The target is a dinitrogenase iron-molybdenum cofactor biosynthesis domain-containing protein from Nautiliaceae.

Target sequence: MKIVITSNGEFIGSKFCPHFEECKYLIVYDTKTKLYGARKSPSFNTKNILTLTKFLKQIYIKNIITGKKINDKFFKVFIPTKKDITVEEAIIDFLESYNF

Starting minibinder sequence: MSRAEEELLELLSSILALVVSDPEEVREYAAELARGVIAAGSADEAAEGVLAGVQAAHAQEPDVVSMVDPERVKELVRRAYRDVMRERGRLQ

Backbone model:
């Protein structure tokens, strides 16, 4: 399963960014292989939410870890329960909730 | 296509999707890498070939800044190679 995490940096140790379309980086994590990649968010400069949702649909990412709900039924959004966490900590939080 | 070959293709597609934005390119590159894995003379040769291919695909994506763990990629590919060769009767 692939998930996207909104991030301030390009590593899983970077600070999680709760601001969906305003984040600088997207972390793409594969739960099966435990590999990840990072990319500059396509919406960082414009802050246009539709730019980001269109991109995520193009790469078929339905599972998103970010700080707000998205008004689009294509996506399943997980909002971490704690603030000031790393991307890795947000992934762990998501995976613990998903195991049930 | 055999089960192990399907699993190989799924693995390669999954890895490439981390660094390639276009789904059509993911399919094309994954198919090419899978043929290289099947043709390889060893698990190590297959793993190095896939890693080189993933790095080349990454270089074509200016917005992708990711680091794919090369040792993990190679481990996954070696395992997939051995599974394919076991199905073909080349490994016991």
């Amino acid at each position: 399963m692939k998930i996207v995490i909104t991030s301030n940096g390009e590593f899983i140790g970077s600070k999680f960014c709760p601001h969906f379309e305003e984040c600088k980086y997207l972390i793409v994590y594969d739960t099966k292989t435990k590999l990840y990649g990072a990319r500059k968010s396509p919406s960082f400069n414009t802050k246009n939410i539709l730019t980001l949702t269109k991109f995520l649909k193009q790469i078929y990412i339905k599972n998103i870890i970010t700080g707000k709900k998205i008004n689009d039924k294509f996506f399943k959004v997980f909002i971490p329960t704690k603030k000031d966490i790393t991307v890795e900590e947000a992934i762990i939080d998501f995976l613990e909730s998903y195991n049930f | 296509m055999s089960r192990a070959e399907e699993e190989l293709l799924e693995l390669l597609s999954s890895i490439l999707a981390l660094v390639v934005s276009d789904p059509e390119e993911v399919r094309e590159y994954a198919a090419e890498l899978a043929r290289g894995v099947i043709a390889a003379g060893s698990a190590d040769e297959a793993a190095e070939g896939v890693l080189a291919g993933v790095q080349a695909a990454h270089a074509q994506e200016p917005d992708v800044v990711s680091m794919v763990d090369p040792e993990r990629v190679k481990e996954l590919v070696r395992r997939a190679y051995r599974d394919v060769m076991r199905e073909r009767g080349r490994l016991q």

Every structure and every effect on binding described here is computed rather than measured.

The first candidate makes the substitution A17S in helix 1 of the binder, where Ala17 rests against the target's Lys2. Its predicted binding outlook is neutral relative to the parent, meaning the best design so far. Ser17 forms a hydrogen bond to the same lysine, which may be worth no more than the small packing contact it replaces. The starting design remains the parent.

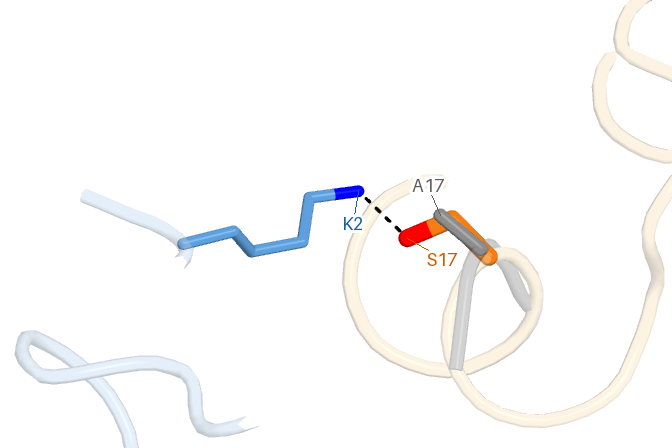
A17S beside target Lys2, with the old side chain in gray, the new one in orange and the target in blue. In every panel, a dashed line is a polar contact in that particular model; a bond that most other predictions lack is treated as absent in the text.

S21E alters a loop serine that hydrogen-bonds to the target's Arg39. The computed verdict is that it destabilizes binding. Glu21 forms a salt bridge with Arg39 and lies against target Phe55, so the contacts alone do not explain the loss. Perhaps restraining a long, charged side chain and stripping away its water costs more than the pairing returns. Ser21 stays.

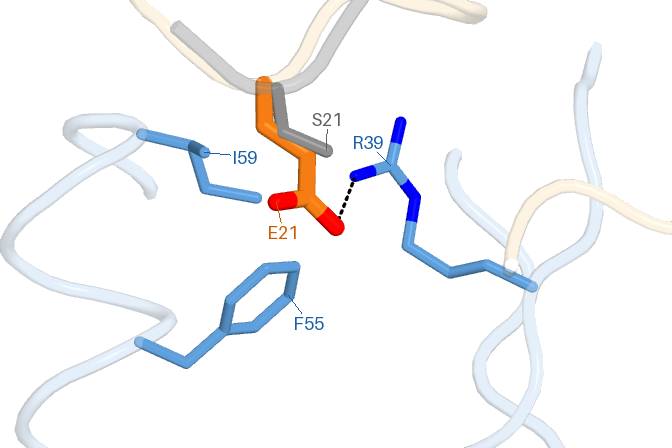
S21E with the target's Arg39, Phe55 and Ile59.

Leu18, in the binder's helix 1, nestles against Val28, Leu35 and Tyr36 on the target's strands. If L18V is made, the binder is expected to bind worse. Val18 touches target Tyr36 and Gly37 but no longer reaches Val28 or Leu35. Valine is hydrophobic too, but it is probably too short to cover this patch, and the parent keeps leucine.

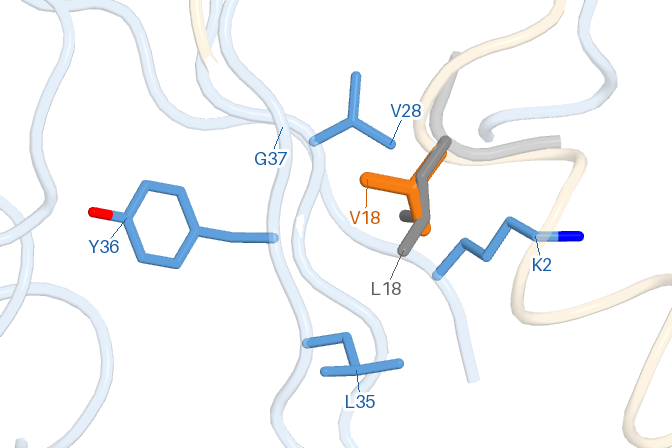
L18V among target Lys2, Val28, Leu35, Tyr36 and Gly37.

L18A puts a methyl group in place of the same side chain, the one that meets target Val28, Leu35 and Tyr36. In predicted binding, this candidate underperforms the parent by a wide margin. The binder cannot be placed on the target with confidence, so there are no new contacts to interpret. Together with the valine result, this suggests that the interface depends on the nonpolar bulk of Leu18, which is retained.

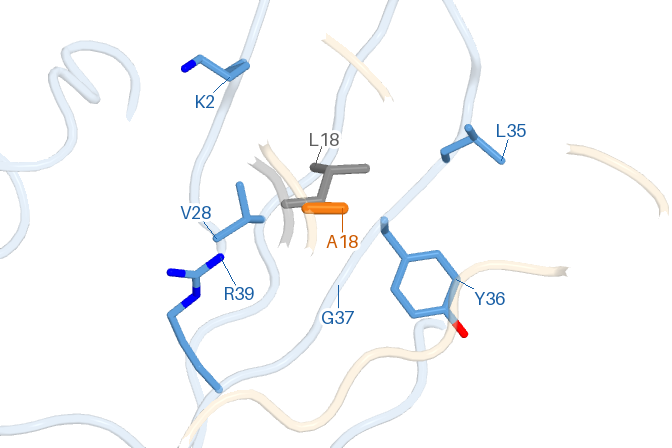
L18A with nearby target residues, including Val28, Leu35 and Tyr36.

S14D changes a helix 1 serine that hydrogen-bonds to the target's Asp30. The modelled outlook for binding is positive. Asp14 forms salt bridges with target Lys2 and Lys32, along with a backbone hydrogen bond to Lys2, and the binder's Leu18 now touches Lys2 as well. The new carboxylate sits close to the like charge of Asp30, but the attraction of the lysines appears to outweigh that repulsion. This candidate becomes the parent.

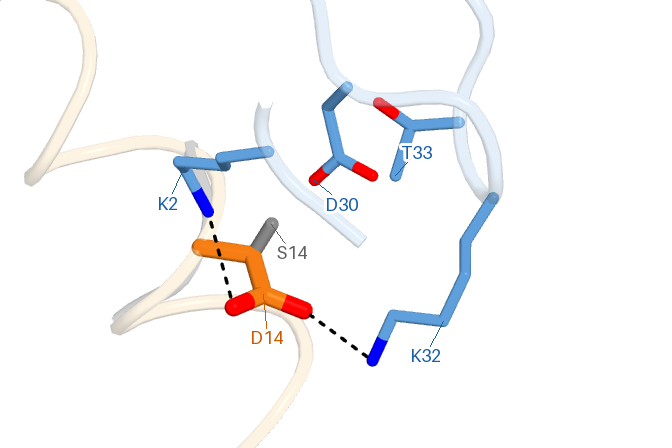
S14D with target Lys2, Asp30, Lys32 and Thr33.

D14L exchanges that aspartate, the partner of target Lys2 and Lys32, for a nonpolar residue of similar shape. The prediction rates it strongly destabilizing for binding. Leu14 leans on target Asp30, the salt bridges disappear, and binder Leu18 loses touch with Lys2. A hydrocarbon side chain is presumably a poor match for so charged a site. Asp14 is kept.

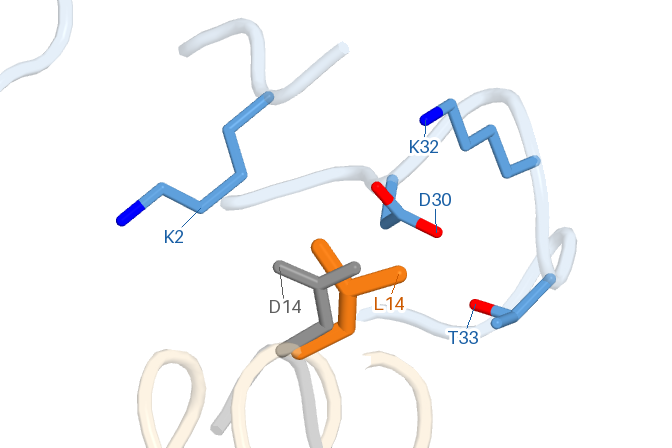
D14L with the target's Lys2, Asp30, Lys32 and Thr33.

Val20 lies in a binder loop and only grazes the target's Arg39. With V20D, the binder is predicted to bind about equally well. Asp20 finds no lasting partner on the target. Nearby, binder Ile15 meets target Leu35, while binder Ser21 trades its hydrogen bond to Arg39 for contact with target Phe55 and a backbone hydrogen bond to target Gln58. Position 20 seems peripheral, and the parent is unchanged.

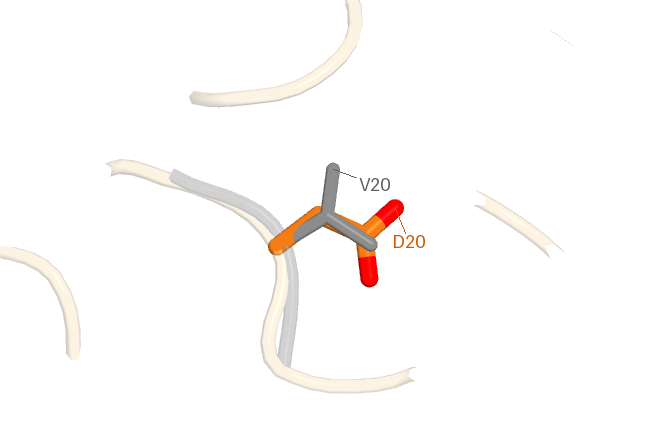
V20D, with no target residue close enough to be drawn.

L76Q falls in the binder's helix 4, where Leu76 sits against the target's Thr33. This candidate's computed binding falls short of the parent's. Gln76 still touches Thr33 and hydrogen-bonds to its backbone, but binder Arg72 loses its own bond to that backbone. The likely result is one hydrogen bond swapped for another, with some nonpolar surface given up in the exchange. Leu76 stays.

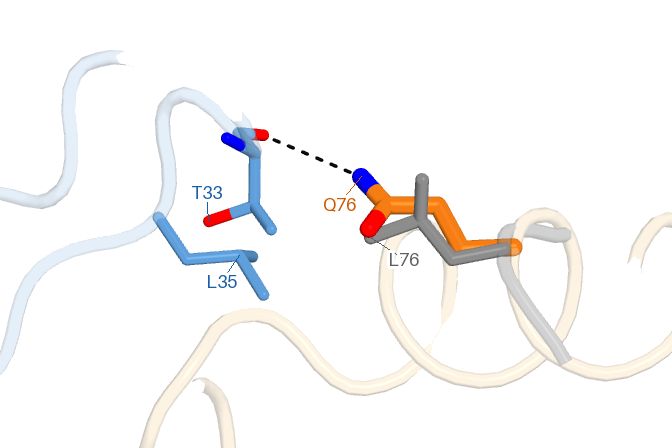
L76Q beside target Thr33 and Leu35.

D63G removes the side chain from a binder loop residue whose backbone hydrogen-bonds to the backbone of target Lys40. The expected effect on binding is neutral. Gly63 makes the same bond, and binder Ile15 picks up contact with target Leu35. Because the main chain supplies the interaction here, the aspartate side chain appears dispensable. The substitution is not carried forward.

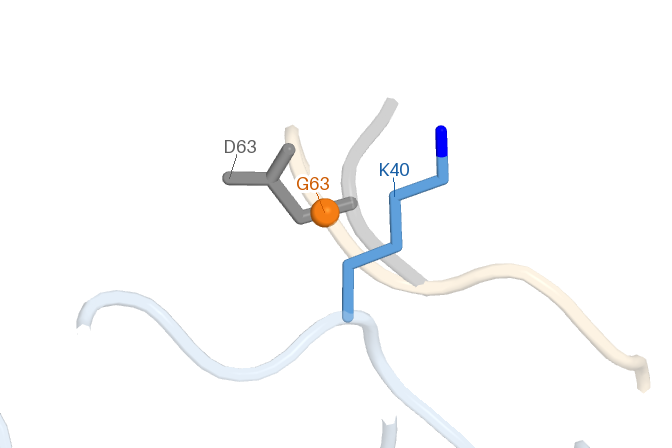
D63G next to the target's Lys40.

A17S is now made on the parent carrying Asp14, where Ala17 still touches target Lys2. The verdict from modelling is neutral for binding. Ser17 again hydrogen-bonds to the lysine, so an uncharged hydroxyl seems to offer little over a methyl group, with or without the neighboring aspartate. The parent keeps Ala17.

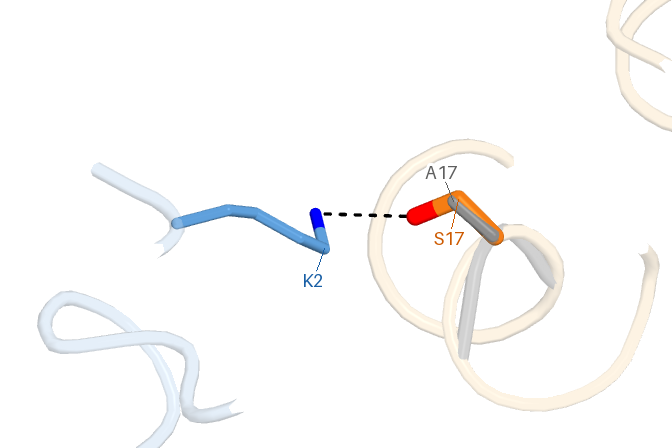
A17S beside the target's Lys2.

Val68 occupies a binder loop and contacts the target's Leu35. If V68K is introduced, binding is predicted to weaken. Lys68 forms a salt bridge with target Glu10, lies against target Phe11 and Tyr36, and makes a main-chain hydrogen bond with Tyr36. It also leaves Leu35, although binder Ile15 gains contact there. These added interactions do not account for the result; the cost may lie in losing a compact nonpolar residue beside Leu35. The candidate is set aside.

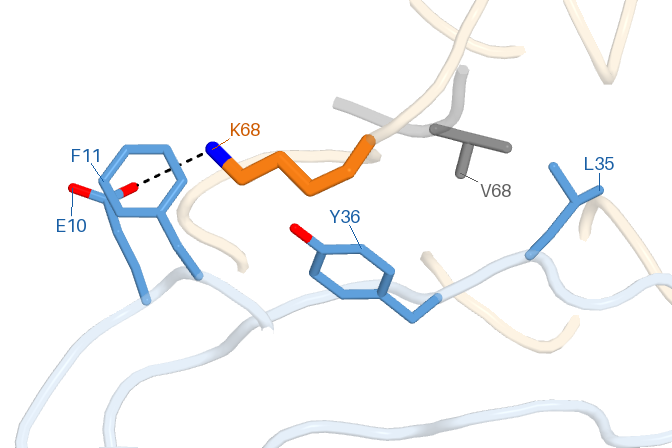
V68K with target Glu10, Phe11, Leu35 and Tyr36.

V68P replaces the same valine, next to target Leu35, with proline. This candidate outperforms the parent in predicted binding. Pro68 touches Leu35 just as valine does, so no new contact explains the gain. One plausible reason is that the proline ring restricts the backbone, holding the loop near its bound shape while preserving the nonpolar contact. The new parent carries S14D/V68P.

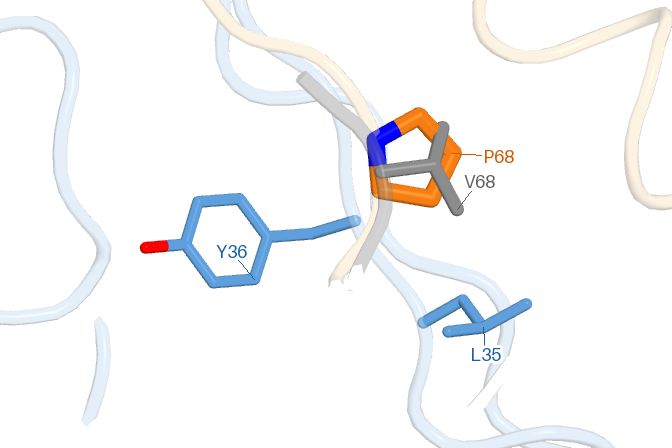
V68P beside target Leu35 and Tyr36.

D14M puts a long, flexible side chain in helix 1 where Asp14 pairs with target Lys2 and Lys32. The predicted binding outlook is strongly negative. Met14 lies against Lys32 but cannot form salt bridges, and binder Leu18 again loses its contact with Lys2. Since methionine and leucine fare alike, the missing negative charge is a likelier cause than the shape of either replacement. Asp14 remains.

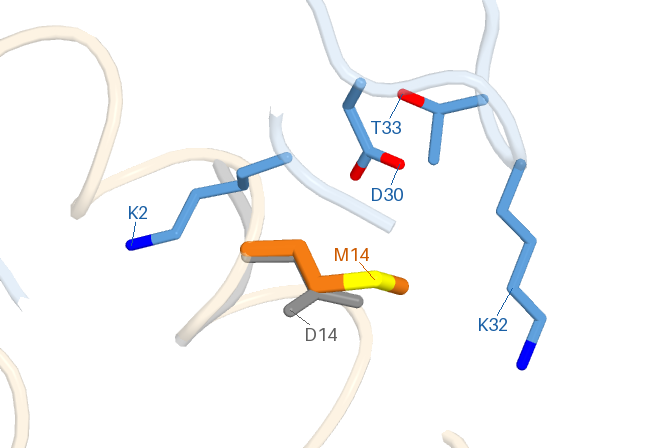
D14M among target Lys2, Asp30, Lys32 and Thr33.

A17E places a carboxylate about one helical turn from binder Asp14, where Ala17 rests on target Lys2. The computed verdict is that it stabilizes binding. Glu17 forms a salt bridge with Lys2, while binder Ser21 loses its hydrogen bond to target Arg39. Charge pairing probably supplies an attraction that neither alanine nor serine can. The parent becomes S14D/A17E/V68P.

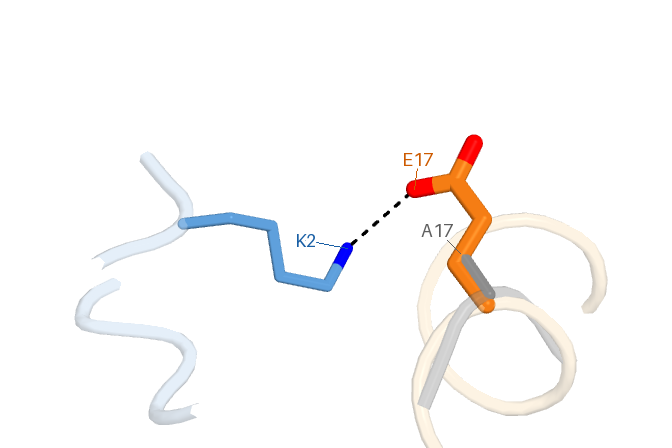
A17E next to target Lys2.

Ser66, in a binder loop, touches the target's Ala38 and shares a main-chain hydrogen bond with it. If S66F is made, the binder is expected to bind about as well as the parent. Phe66 preserves both interactions and also reaches target Phe11 and Tyr36, and binder Ser21 regains its bond to target Arg39. The contacts do not show why the aromatic packing brings no net gain, though the backbone bond may be what matters most here. Ser66 is retained.

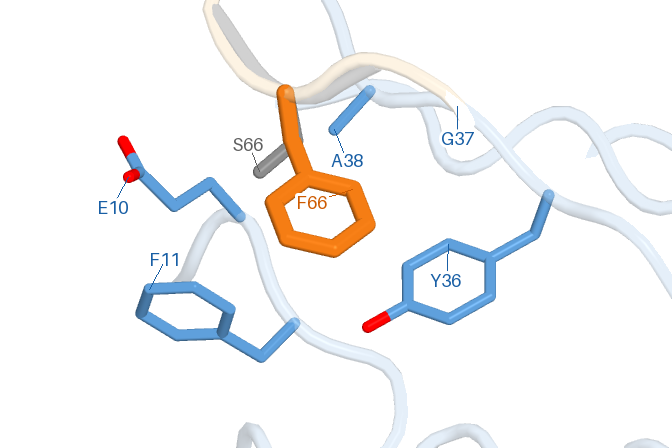
S66F with target Glu10, Phe11, Tyr36, Gly37 and Ala38.

E17L replaces the helix 1 glutamate that pairs with target Lys2. This candidate's modelled binding trails the parent's. Leu17 presses against the lysine without a salt bridge, and the hydrogen bond from binder Ser21 to target Arg39 returns but evidently does not compensate. The advantage of glutamate thus seems to come from its charge more than its size, and Glu17 stays.

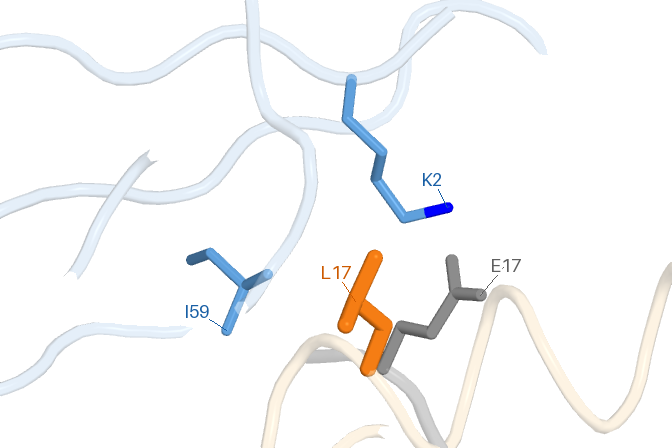
E17L with the target's Lys2 and Ile59.

The best design overall is S14D/A17E/V68P. It is predicted to bind far better than the starting design, and its interface is modelled with confidence.

Final sequence: MSRAEEELLELLSDILELVVSDPEEVREYAAELARGVIAAGSADEAAEGVLAGVQAAHAQEPDVVSMPDPERVKELVRRAYRDVMRERGRLQ

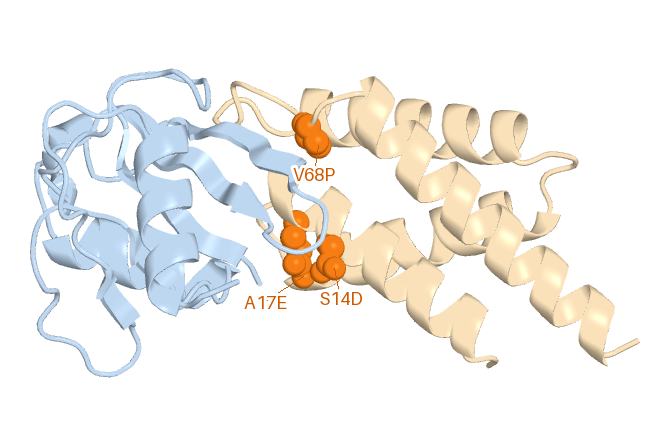
The whole final complex, with the target in pale blue, the binder in pale orange and the side chains that differ from the start as orange spheres.

Against this target, the predictions favor acidic side chains on helix 1 facing the target's Lys2 and Lys32. Binder Asp14 pairs with both, Glu17 with Lys2, and the binder's own Glu10, never varied, with Lys32. Nonpolar replacements carry a large predicted cost at position 14 and a clear one at 17. Acid does not help everywhere, however: it makes little difference at binder position 20 and is unfavorable at 21, despite a salt bridge.

Around the target's Val28, Thr33, Leu35 and Tyr36, the predictions favor nonpolar packing. That means leucine rather than a shorter side chain at binder position 18, leucine over glutamine at 76, and proline over valine at 68, where lysine is best avoided. Binder Ile15, Arg72 and Val73 also cover Leu35, though their individual contributions are untested.

Binder residues 63 to 66 hold the target's strand from Ala38 to Lys40 through backbone hydrogen bonds, supported by packing from Val64 and Val65. Glycine at 63 and phenylalanine at 66 each preserve those bonds and leave predicted binding about the same. The favored binder keeps this backbone pairing, covers the hydrophobic patch with Leu18 and Pro68, and meets the target's lysines with negative charge.